Edits to a minibinder against a Strongyloidea AMP-binding enzyme domain

The target is an AMP-binding enzyme C-terminal domain-containing protein from Strongyloidea.

Target sequence: MIKVRGWQVNPYEIEEAIKSNVDGVKDCAVVGVKYGSDGHRPKAFVVGDVDKDAVKEFVKEKFISYKHLCAVEIVDDIPKTPSGKIMRTKLAGEVNPYL

Starting binder sequence: SYKELKAFEKKIEAEQDPKLDKIIELIIEMKKEGPITKKDRDYVIDKVNKMFEEEIDKIEKDLPPGVPRDIVQDIMDKEHHKAMKEVQKEMKKV

The two are predicted to dock like this:
């Protein structure tokens, strides 16, 4: 769970919506990153031939504002355990110090 | 309690329905100018999100008494989905 201004954000529901609805997305991970002076915001890491703005816009039309993505990063690979679980803490180690 | 949950849900609907009606009117006026463009669609989606941001700000400042935070969130998610579904349906309508 990601906490955004006291709201609970489940990364899994956002990941599944992106993978199911955005053409060109092969894989997706959503993590909480520190944003500004305090608090966390959702950030998506996306594998595929896709415009990051299209991912951001999709989430805006599907989800209420505290679930909106502060950033989208297109990556070659999403780190996973041998069992296939997303290594979110490894991804979350990348901090977005500003917008 | 269930009664407080239903009262909060009704309050949210009563506050949001007039704002949503105005957005629906905007879509109808846009269609008089021609087919809904991507820019028109993006503008409408932003308007819906802004009306819910206003409600979220109110809730963050004054949590509804007797309704757990997770229930408040479920109601807000549901109402946003309904509003977004309605505006998207109207934008697709000829």
């Amino acid at each position: 769970m990601i906490k955004v201004r006291g709201w609970q954000v489940n990364p899994y529901e956002i990941e599944e919506a992106i993978k199911s609805n955005v053409d060109g997305v092969k894989d997706c991970a959503v993590v909480g990153v520190k944003y500004g002076s305090d608090g966390h915001r959702p950030k998506a890491f996306v594998v595929g031939d896709v415009d990051k703005d299209a991912v951001k816009e999709f989430v805006k039309e599907k989800f209420i504002s505290y679930k909106h993505l502060c950033a989208v990063e297109i990556v070659d690979d999403i780190p996973k355990t041998p069992s296939g679980k997303i290594m979110r803490t490894k991804l979350a180690g990348e901090v977005n110090p500003y917008l | 309690s269930y009664k407080e949950l239903k009262a909060f849900e009704k309050k949210i609907e009563a506050e949001q329905d007039p704002k949503l009606d105005k957005i629906i009117e905007l879509i109808i006026e846009m269609k008089k100018e021609g087919p809904i463009t991507k820019k028109d669609r993006d503008y409408v989606i932003d308007k819906v999100n802004k009306m819910f941001e206003e409600e979220i700000d109110k809730i963050e400042k004054d949590l509804p008494p007797g309704v757990p935070r997770d229930i408040v969130q479920d109601i807000m998610d549901k109402e946003h989905h309904k509003a977004m579904k309605e505006v998207q349906k109207e934008m697709k309508k000829v």

All structures and binding effects here come from computation, not from measurement.

How does the binder fare with p.Arg41Ile, p.Asp42Leu and p.Glu60Ala? The round brings a large predicted loss against the incumbent, the best design so far, which here is the starting binder. In the binder's second helix, Arg41 forms a salt bridge with target Glu61, Asp42 lies near the like-charged target Glu57, and Glu60 pairs with target Arg5 while hydrogen bonding to Trp7. The variant has no reliable pose. Losing the salt bridges plausibly outweighs any relief from repulsion, though the edits cannot be judged separately.

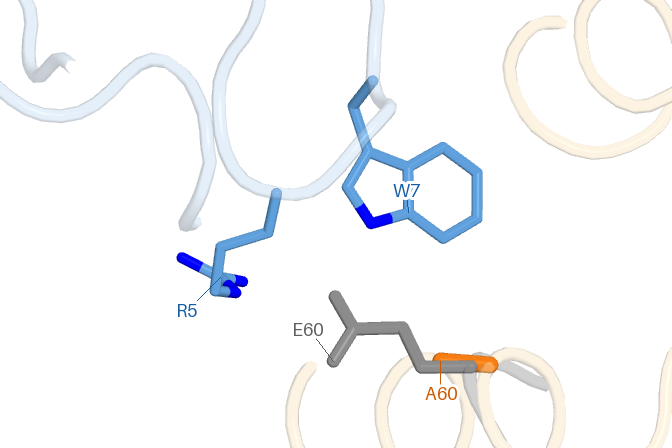
Binder edit p.Glu60Ala is overlaid on the incumbent's pose near target Arg5 and Trp7, with the old side chain gray, the new one orange and target residues blue. These views use one predicted model apiece and draw its polar contacts as dashes; the text goes by what most predictions agree on, which may be fewer bonds.

What does p.Glu60Arg do alone? It is expected to hurt badly, and no convincing complex emerges. The binder's glutamate offers a negative charge to target Arg5 and accepts a hydrogen bond from target Trp7. Arginine can do neither and would set one positive charge beside another, which probably explains the result.

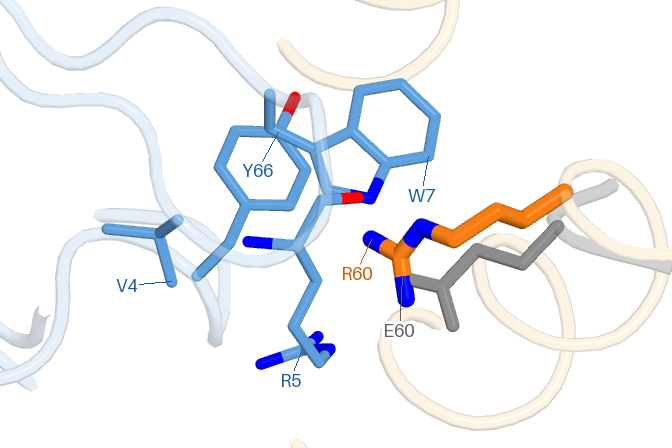
Binder edit p.Glu60Arg is overlaid on the incumbent's pose beside target Val4, Arg5, Trp7 and Tyr66.

What follows from p.Arg41His, p.Glu60Met and p.Arg69Lys together? Another large loss is predicted, with no dependable pose. Methionine might still lie against target Trp7, but it has no charge for target Arg5. The other edits alter the binder's salt bridge to target Glu61 and replace Arg69, which reaches from the third helix to the backbone of target Arg5. Position 60 is a suspect, without being isolated here.

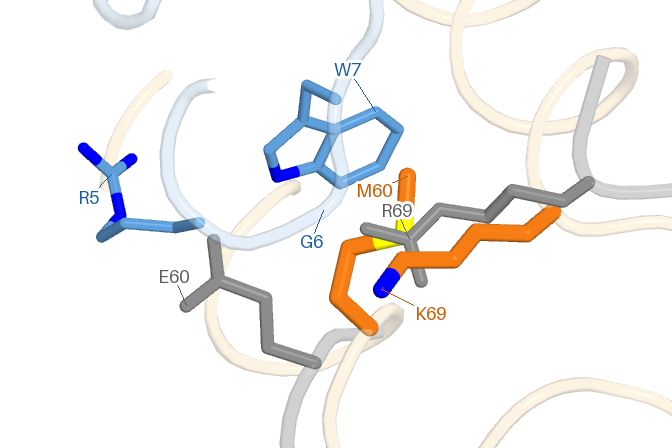
Binder edits p.Glu60Met and p.Arg69Lys are overlaid on the incumbent's pose near target Arg5, Gly6 and Trp7.

How does p.Asp77Met compare with the incumbent? This single edit is expected to hurt greatly. Asp77, in the binder's third helix, hydrogen bonds to target Tyr66 and forms a salt bridge with target Lys67. With methionine there, the binder cannot be placed with confidence, suggesting that a hydrophobic side chain is no substitute for those polar links.

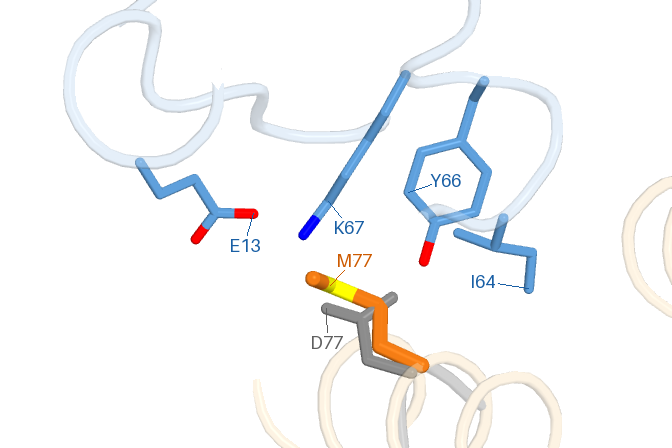
Binder edit p.Asp77Met is overlaid on the incumbent's pose among target Glu13, Ile64, Tyr66 and Lys67.

What is the effect of p.His81Arg? Predicted binding is about the same, and the incumbent stays. His81, in the binder's third helix, only grazes target Lys62, and arginine finds no lasting partner. There seems to be little at stake at this edge of the interface.

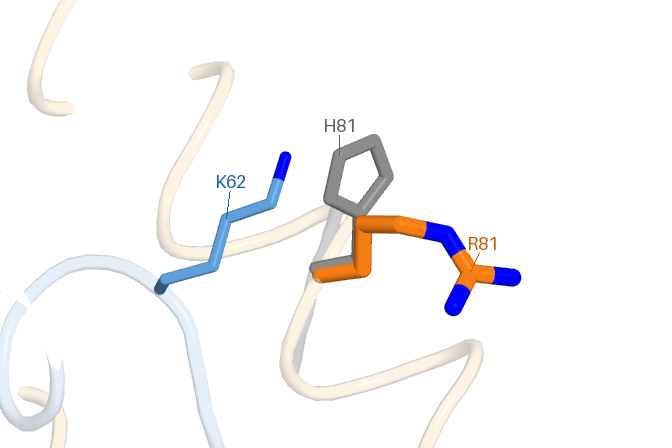
Binder edit p.His81Arg appears beside target Lys62.

Where do p.Glu25Ala, p.Arg69Lys and p.Gln73Gly leave the design? They are expected to hurt. Position 25, in the binder's first helix, stays clear of the target. Lys69 rests on target Trp7 but gives up arginine's hydrogen bond to the Arg5 backbone. Binder Gln73 lies against target Trp7, Gln8 and Tyr66 and bonds to the Gln8 backbone, nearly all of which glycine forfeits.

Binder Asp57 gains a salt bridge with target Arg5, while binder Met76 leaves target Ile64 and binder Asp77 loses its bond to target Tyr66. Thinner contact around Tyr66 may contribute, but no single edit can be blamed.

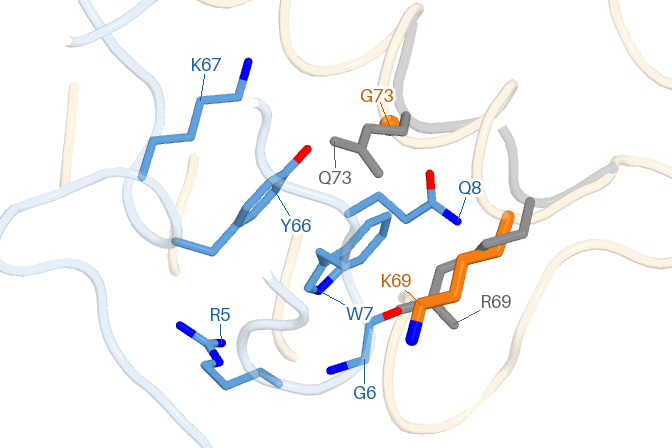
Binder edits p.Gln73Gly and p.Arg69Lys are shown with target Arg5, Gly6, Trp7, Gln8, Tyr66 and Lys67.

What happens with p.Arg69Phe, p.Gln73Val and p.Met84Lys? The predicted loss is large, leaving no trustworthy pose. Phenylalanine and valine cannot make the side-chain hydrogen bonds that binder Arg69 and Gln73 offer to the target backbone at Arg5 and Gln8. Lysine also replaces a methionine that lies against target Glu61. Any of these changes to the third helix could be responsible.

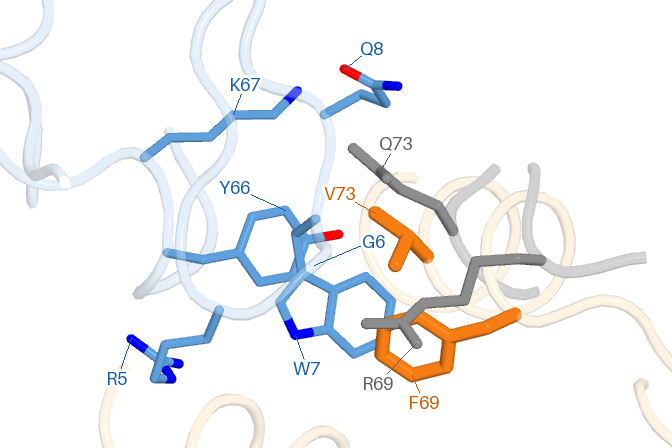
Binder edits p.Gln73Val and p.Arg69Phe are overlaid on the incumbent's pose near target Arg5, Gly6, Trp7, Gln8, Tyr66 and Lys67.

How do the aromatic edits p.Arg41Tyr, p.Ile56Phe and p.His80Trp perform? The set gives a predicted loss. Binder Tyr41 trades the salt bridge with target Glu61 for a hydrogen bond. Phe56, in the second helix, meets the same target Trp7, Ile64 and Tyr66 as isoleucine. Trp80, in the third, extends histidine's contact with target Phe63 and Ile64 to Glu61 and Lys62.

Binder Asp57 and Gln73 gain polar links to target Arg5 and Tyr66, respectively, but binder Glu53, Met76 and Met84 lose their packing. The added bulk may shift how the helices sit.

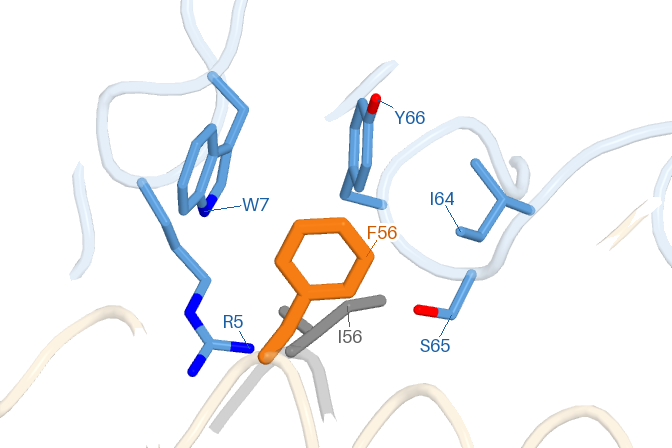
Binder edit p.Ile56Phe is shown among target Arg5, Trp7, Ile64, Ser65 and Tyr66.

What comes of p.Gln73Gly, p.Asp77Glu and p.Ala83His? No real change is predicted, so none is kept. Binder Gly73 again barely reaches the target, Met76 leaves target Ile64, and position 83 makes no lasting contact. The longer Glu77 keeps the salt bridge with target Lys67, packs against Lys67 and Ile64, and hydrogen bonds to the Ile64 backbone instead of Tyr66. These new contacts may offset the missing glutamine.

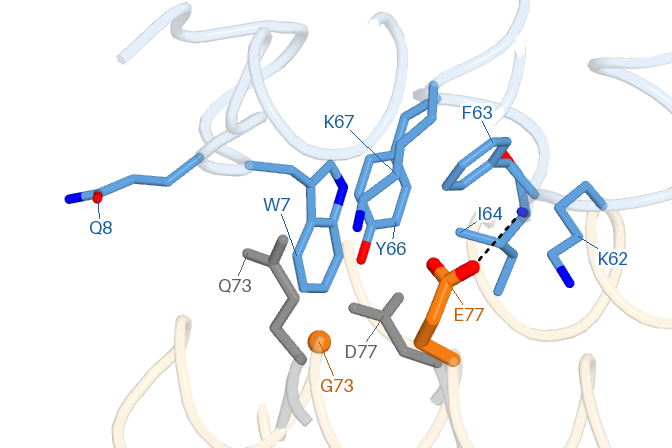
Binder edits p.Asp77Glu and p.Gln73Gly appear with target Trp7, Gln8, Lys62, Phe63, Ile64, Tyr66 and Lys67.

What does p.His80Trp do by itself? It is expected to help, and the variant becomes the incumbent. The larger ring covers target Glu61 and Lys62 as well as Phe63 and Ile64, and binder His81 gains a hydrogen bond to the Lys62 backbone. Broader coverage apparently outweighs the packing lost by binder Met76 and Met84. The earlier loss with the aromatic set therefore probably involves Tyr41, Phe56 or the combination.

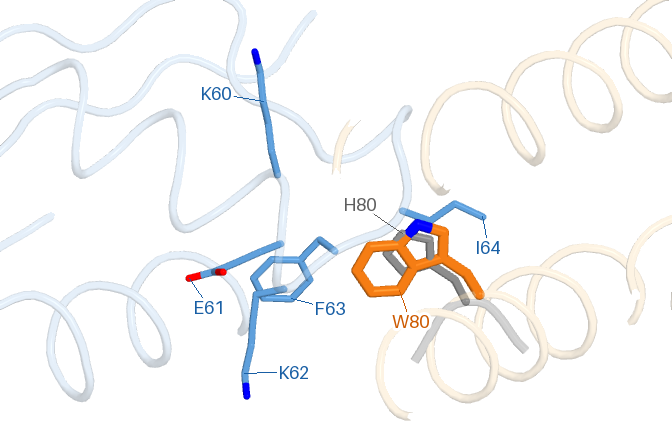
Binder edit p.His80Trp is shown against target Lys60, Glu61, Lys62, Phe63 and Ile64.

How does this incumbent respond to p.Arg41Gln, p.Asp77Asn and p.Gln88Leu? A large loss is predicted. Binder Gln41 no longer engages target Glu61, and Asn77 merely brushes target Ile64, Tyr66 and Lys67. Leu88, late in the third helix, settles against target Glu61, while binder His81 loses its backbone bond. Asparagine is nearly aspartate's shape without the charge, so the result fits a need for an acid at 77, although Arg41's charge disappears too.

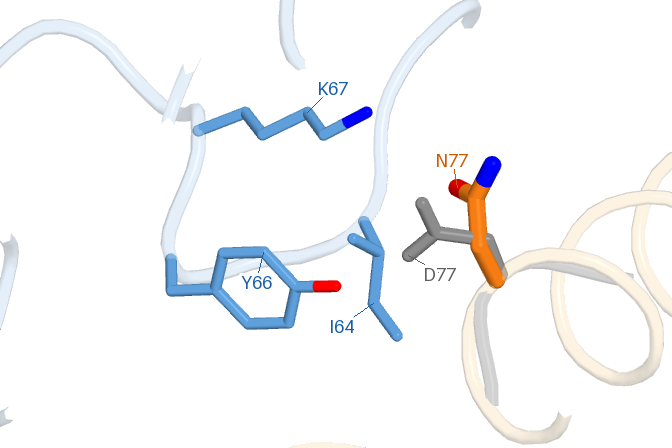
Binder edit p.Asp77Asn appears beside target Ile64, Tyr66 and Lys67.

What is the outcome of p.Arg69Lys, p.Asp77Glu and p.Glu79Leu? Together they give a predicted gain, and all are carried forward. Binder Lys69 keeps a hydrogen bond to the backbone of target Gly6, drops the one to Arg5 and now lies against Trp7. Glu77 preserves the links to target Tyr66 and Lys67 and adds packing on Ile64 and Tyr66. Leu79 has no steady target contact, and binder His81 loses its bond to target Lys62. An acid with more reach is an attractive explanation, but the credit belongs to the set.

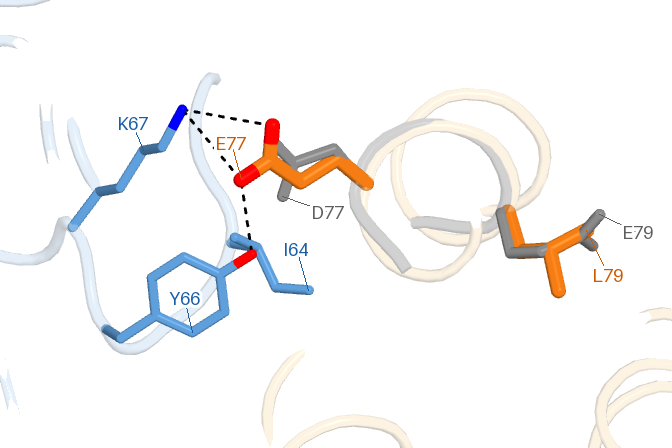
Binder edits p.Asp77Glu and p.Glu79Leu are shown with target Ile64, Tyr66 and Lys67.

What do p.Ile45Val, p.Asn49Gln and p.Glu53Leu do in the second helix? They are expected to hurt severely. Binder Val45 still rests on target Glu61. Gln49 keeps asparagine's contacts with target Lys60 and His68, adding hydrogen bonds to His68 and the backbone of Phe63 and Ser65. Leu53, however, loses the salt bridge with target Arg5 and the hydrogen bond to Ser65 that glutamate makes in the incumbent.

Binder Lys69 also moves from target Trp7 to Gly6, Val72 leaves target Trp7, and Glu77 leaves target Ile64. Extra hydrogen bonds in one place evidently need not make up for disruption elsewhere.

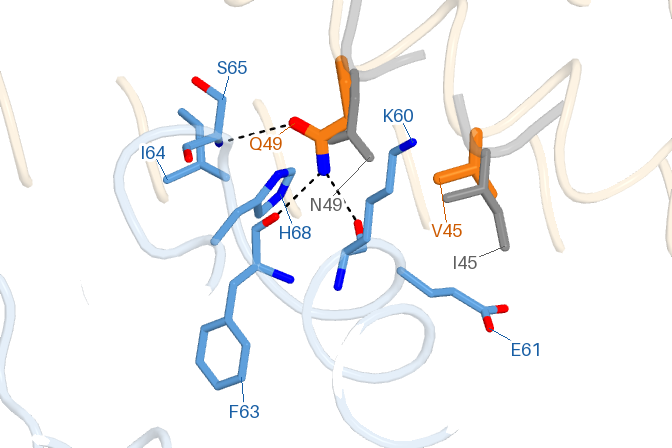
Binder edits p.Asn49Gln and p.Ile45Val appear with target Lys60, Glu61, Phe63, Ile64, Ser65 and His68.

How does p.Glu60Asp fare? It produces a predicted loss. The binder's aspartate keeps the hydrogen bond to target Trp7 but loses the salt bridge with Arg5 and the packing against both. Since the charge is unchanged and the side chain is one carbon shorter, reach appears to matter here as well as charge.

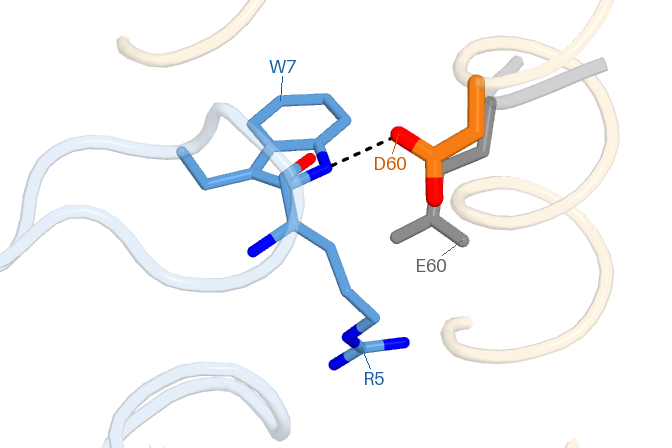
Binder edit p.Glu60Asp is shown beside target Arg5 and Trp7.

What results from p.Ile45Phe, p.Gln73Tyr and p.His81Lys? The predicted loss is large, and no pose can be relied on. Rings replace binder Ile45, against target Glu61, and binder Gln73, against target Trp7, Gln8 and Tyr66. Crowding at either site is plausible but unconfirmed. Position 81 seems a less likely cause, since it hardly reaches target Lys62 and tolerated arginine earlier.

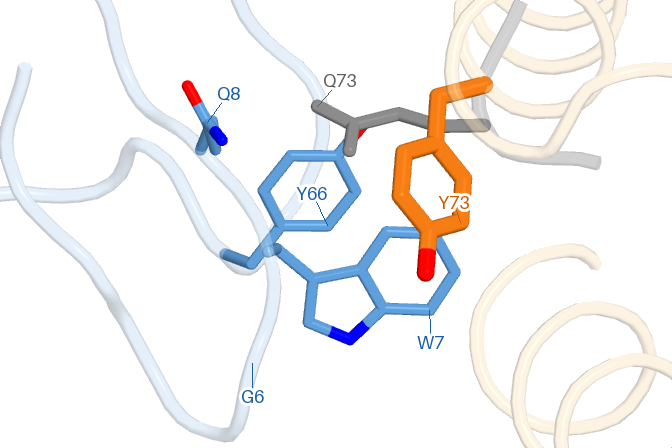
Binder edit p.Gln73Tyr is overlaid on the incumbent's pose near target Gly6, Trp7, Gln8 and Tyr66.

Where does the design stand with p.Glu9Gln, p.Trp80His and p.His81Ala? Predicted binding holds about level, and the incumbent remains. Binder Gln9 and Ala81 have no steady target contact, and His80 retreats to target Phe63 and Ile64. Binder Glu77 also loses its packing on target Ile64, and binder Gln88 a hydrogen bond to target Glu61. The contacts do not explain why this costs so little; tryptophan's advantage may depend on the surrounding sequence.

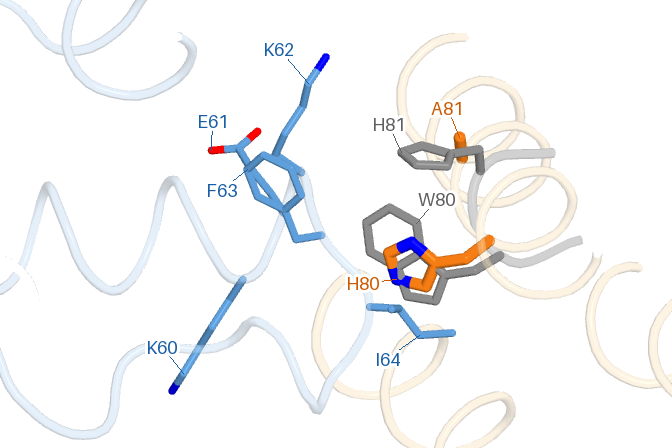
Binder edits p.Trp80His and p.His81Ala appear with target Lys60, Glu61, Lys62, Phe63 and Ile64.

What happens under p.Glu53Val, p.Ile56Lys and p.Glu60Lys? The set is expected to hurt greatly, and yields no credible complex. Both binder glutamates paired with target Arg5 are gone, one replaced by a positive charge. Lys56 would also bring a charge into the hydrophobic patch of target Trp7, Ile64 and Tyr66. Each change is a reasonable suspect, and the one at 60 echoes the result with arginine.

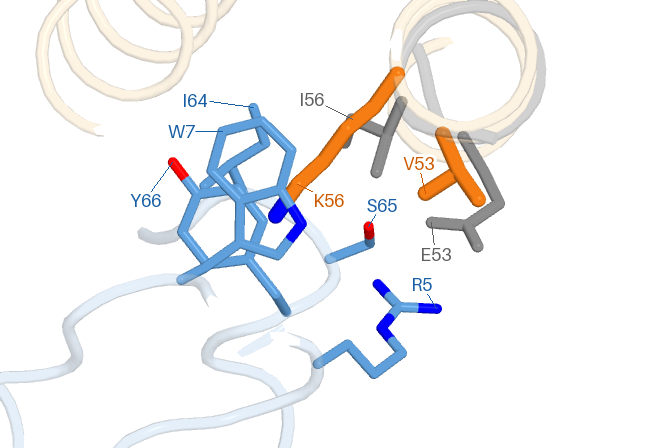
Binder edits p.Ile56Lys and p.Glu53Val are overlaid on the incumbent's pose near target Arg5, Trp7, Ile64, Ser65 and Tyr66.

How do p.Asp42Arg, p.Ile45Val and p.Glu53Asp compare? They bring a predicted gain and all enter the incumbent. Binder Arg42 packs against target Glu57, removing a close pairing of negative charges, though no salt bridge appears. Val45 contacts target Lys60 as well as Glu61. Asp53 keeps the hydrogen bond to target Ser65 but loses the bridge to Arg5, and binder Gln88 loses its bond to target Glu61.

Relief of repulsion is a likely contributor, though not isolated. Because this design does without the bridge from position 53, the earlier loss with leucine there may owe more to the missing Ser65 bond or to the accompanying edits.

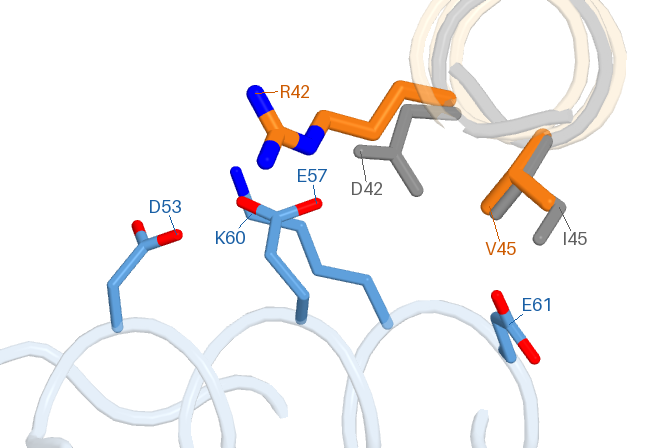
Binder edits p.Ile45Val and p.Asp42Arg are shown with the target's Asp53, Glu57, Lys60 and Glu61.

What is the effect of p.Phe52Tyr, p.Met76Leu and p.Val94Asn? The prediction is essentially unchanged, and the edits are not kept. In this incumbent, neither binder position 52 in the second helix nor position 94 at the chain's end holds a steady target contact, before or after editing. Leu76 exchanges methionine's faint touch on target Ile64 for packing on Trp7, with no evident benefit.

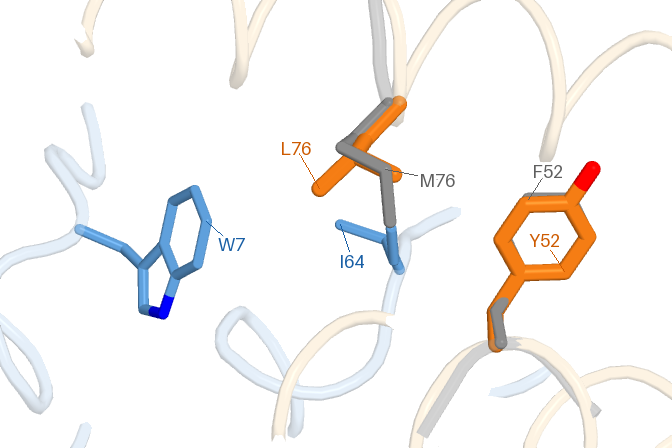
Binder edits p.Met76Leu and p.Phe52Tyr appear near target Trp7 and Ile64.

The best design overall carries p.Asp42Arg, p.Ile45Val, p.Glu53Asp, p.Arg69Lys, p.Asp77Glu, p.Glu79Leu and p.His80Trp. Its interface is modelled with confidence, and it shows a large predicted gain over the start.

Final binder sequence: SYKELKAFEKKIEAEQDPKLDKIIELIIEMKKEGPITKKDRRYVVDKVNKMFDEEIDKIEKDLPPGVPKDIVQDIMEKLWHKAMKEVQKEMKKV

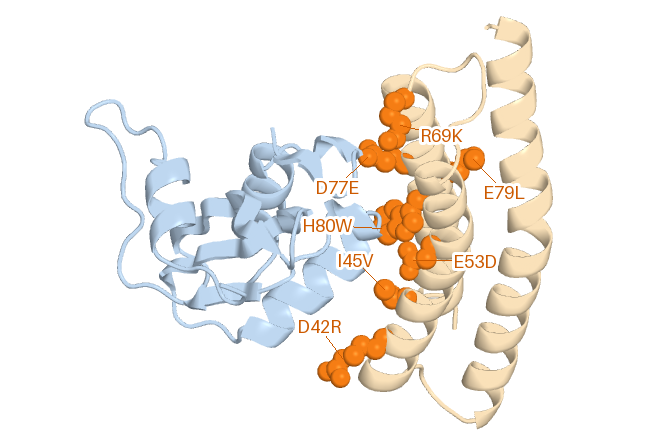
The whole final complex is shown with the target pale blue, the binder pale orange and the side chains that differ from the start as orange spheres.

For this target, the predictions favor a binder whose second and third helices cover Trp7, Ile64 and Tyr66, with acids placed to meet the neighboring Arg5 and Lys67. The clearest requirements are glutamate at binder position 60, long enough to reach target Arg5 and Trp7, and an acid at 77 for target Tyr66 and Lys67, with glutamate in the best design. Between them, the favored design keeps hydrophobic Ile56 and Ile59, with Lys69 and Gln73 hydrogen bonding to the target backbone. Tryptophan at 80 covers target Glu61 through Ile64, though its predicted advantage varies with context.

On evidence from grouped edits, the predictions also favor arginine at binder position 42 facing target Glu57, a compact hydrophobic residue at 45, retention of Arg41 and Asn49, and an acid at 53 that bonds to target Ser65. They argue most directly against shortening or reversing the charge of binder Glu60 and against replacing the acid at 77 with a hydrophobic residue. More tentatively, they disfavor large rings at binder positions 45, 56 and 73, and a positive charge at 56.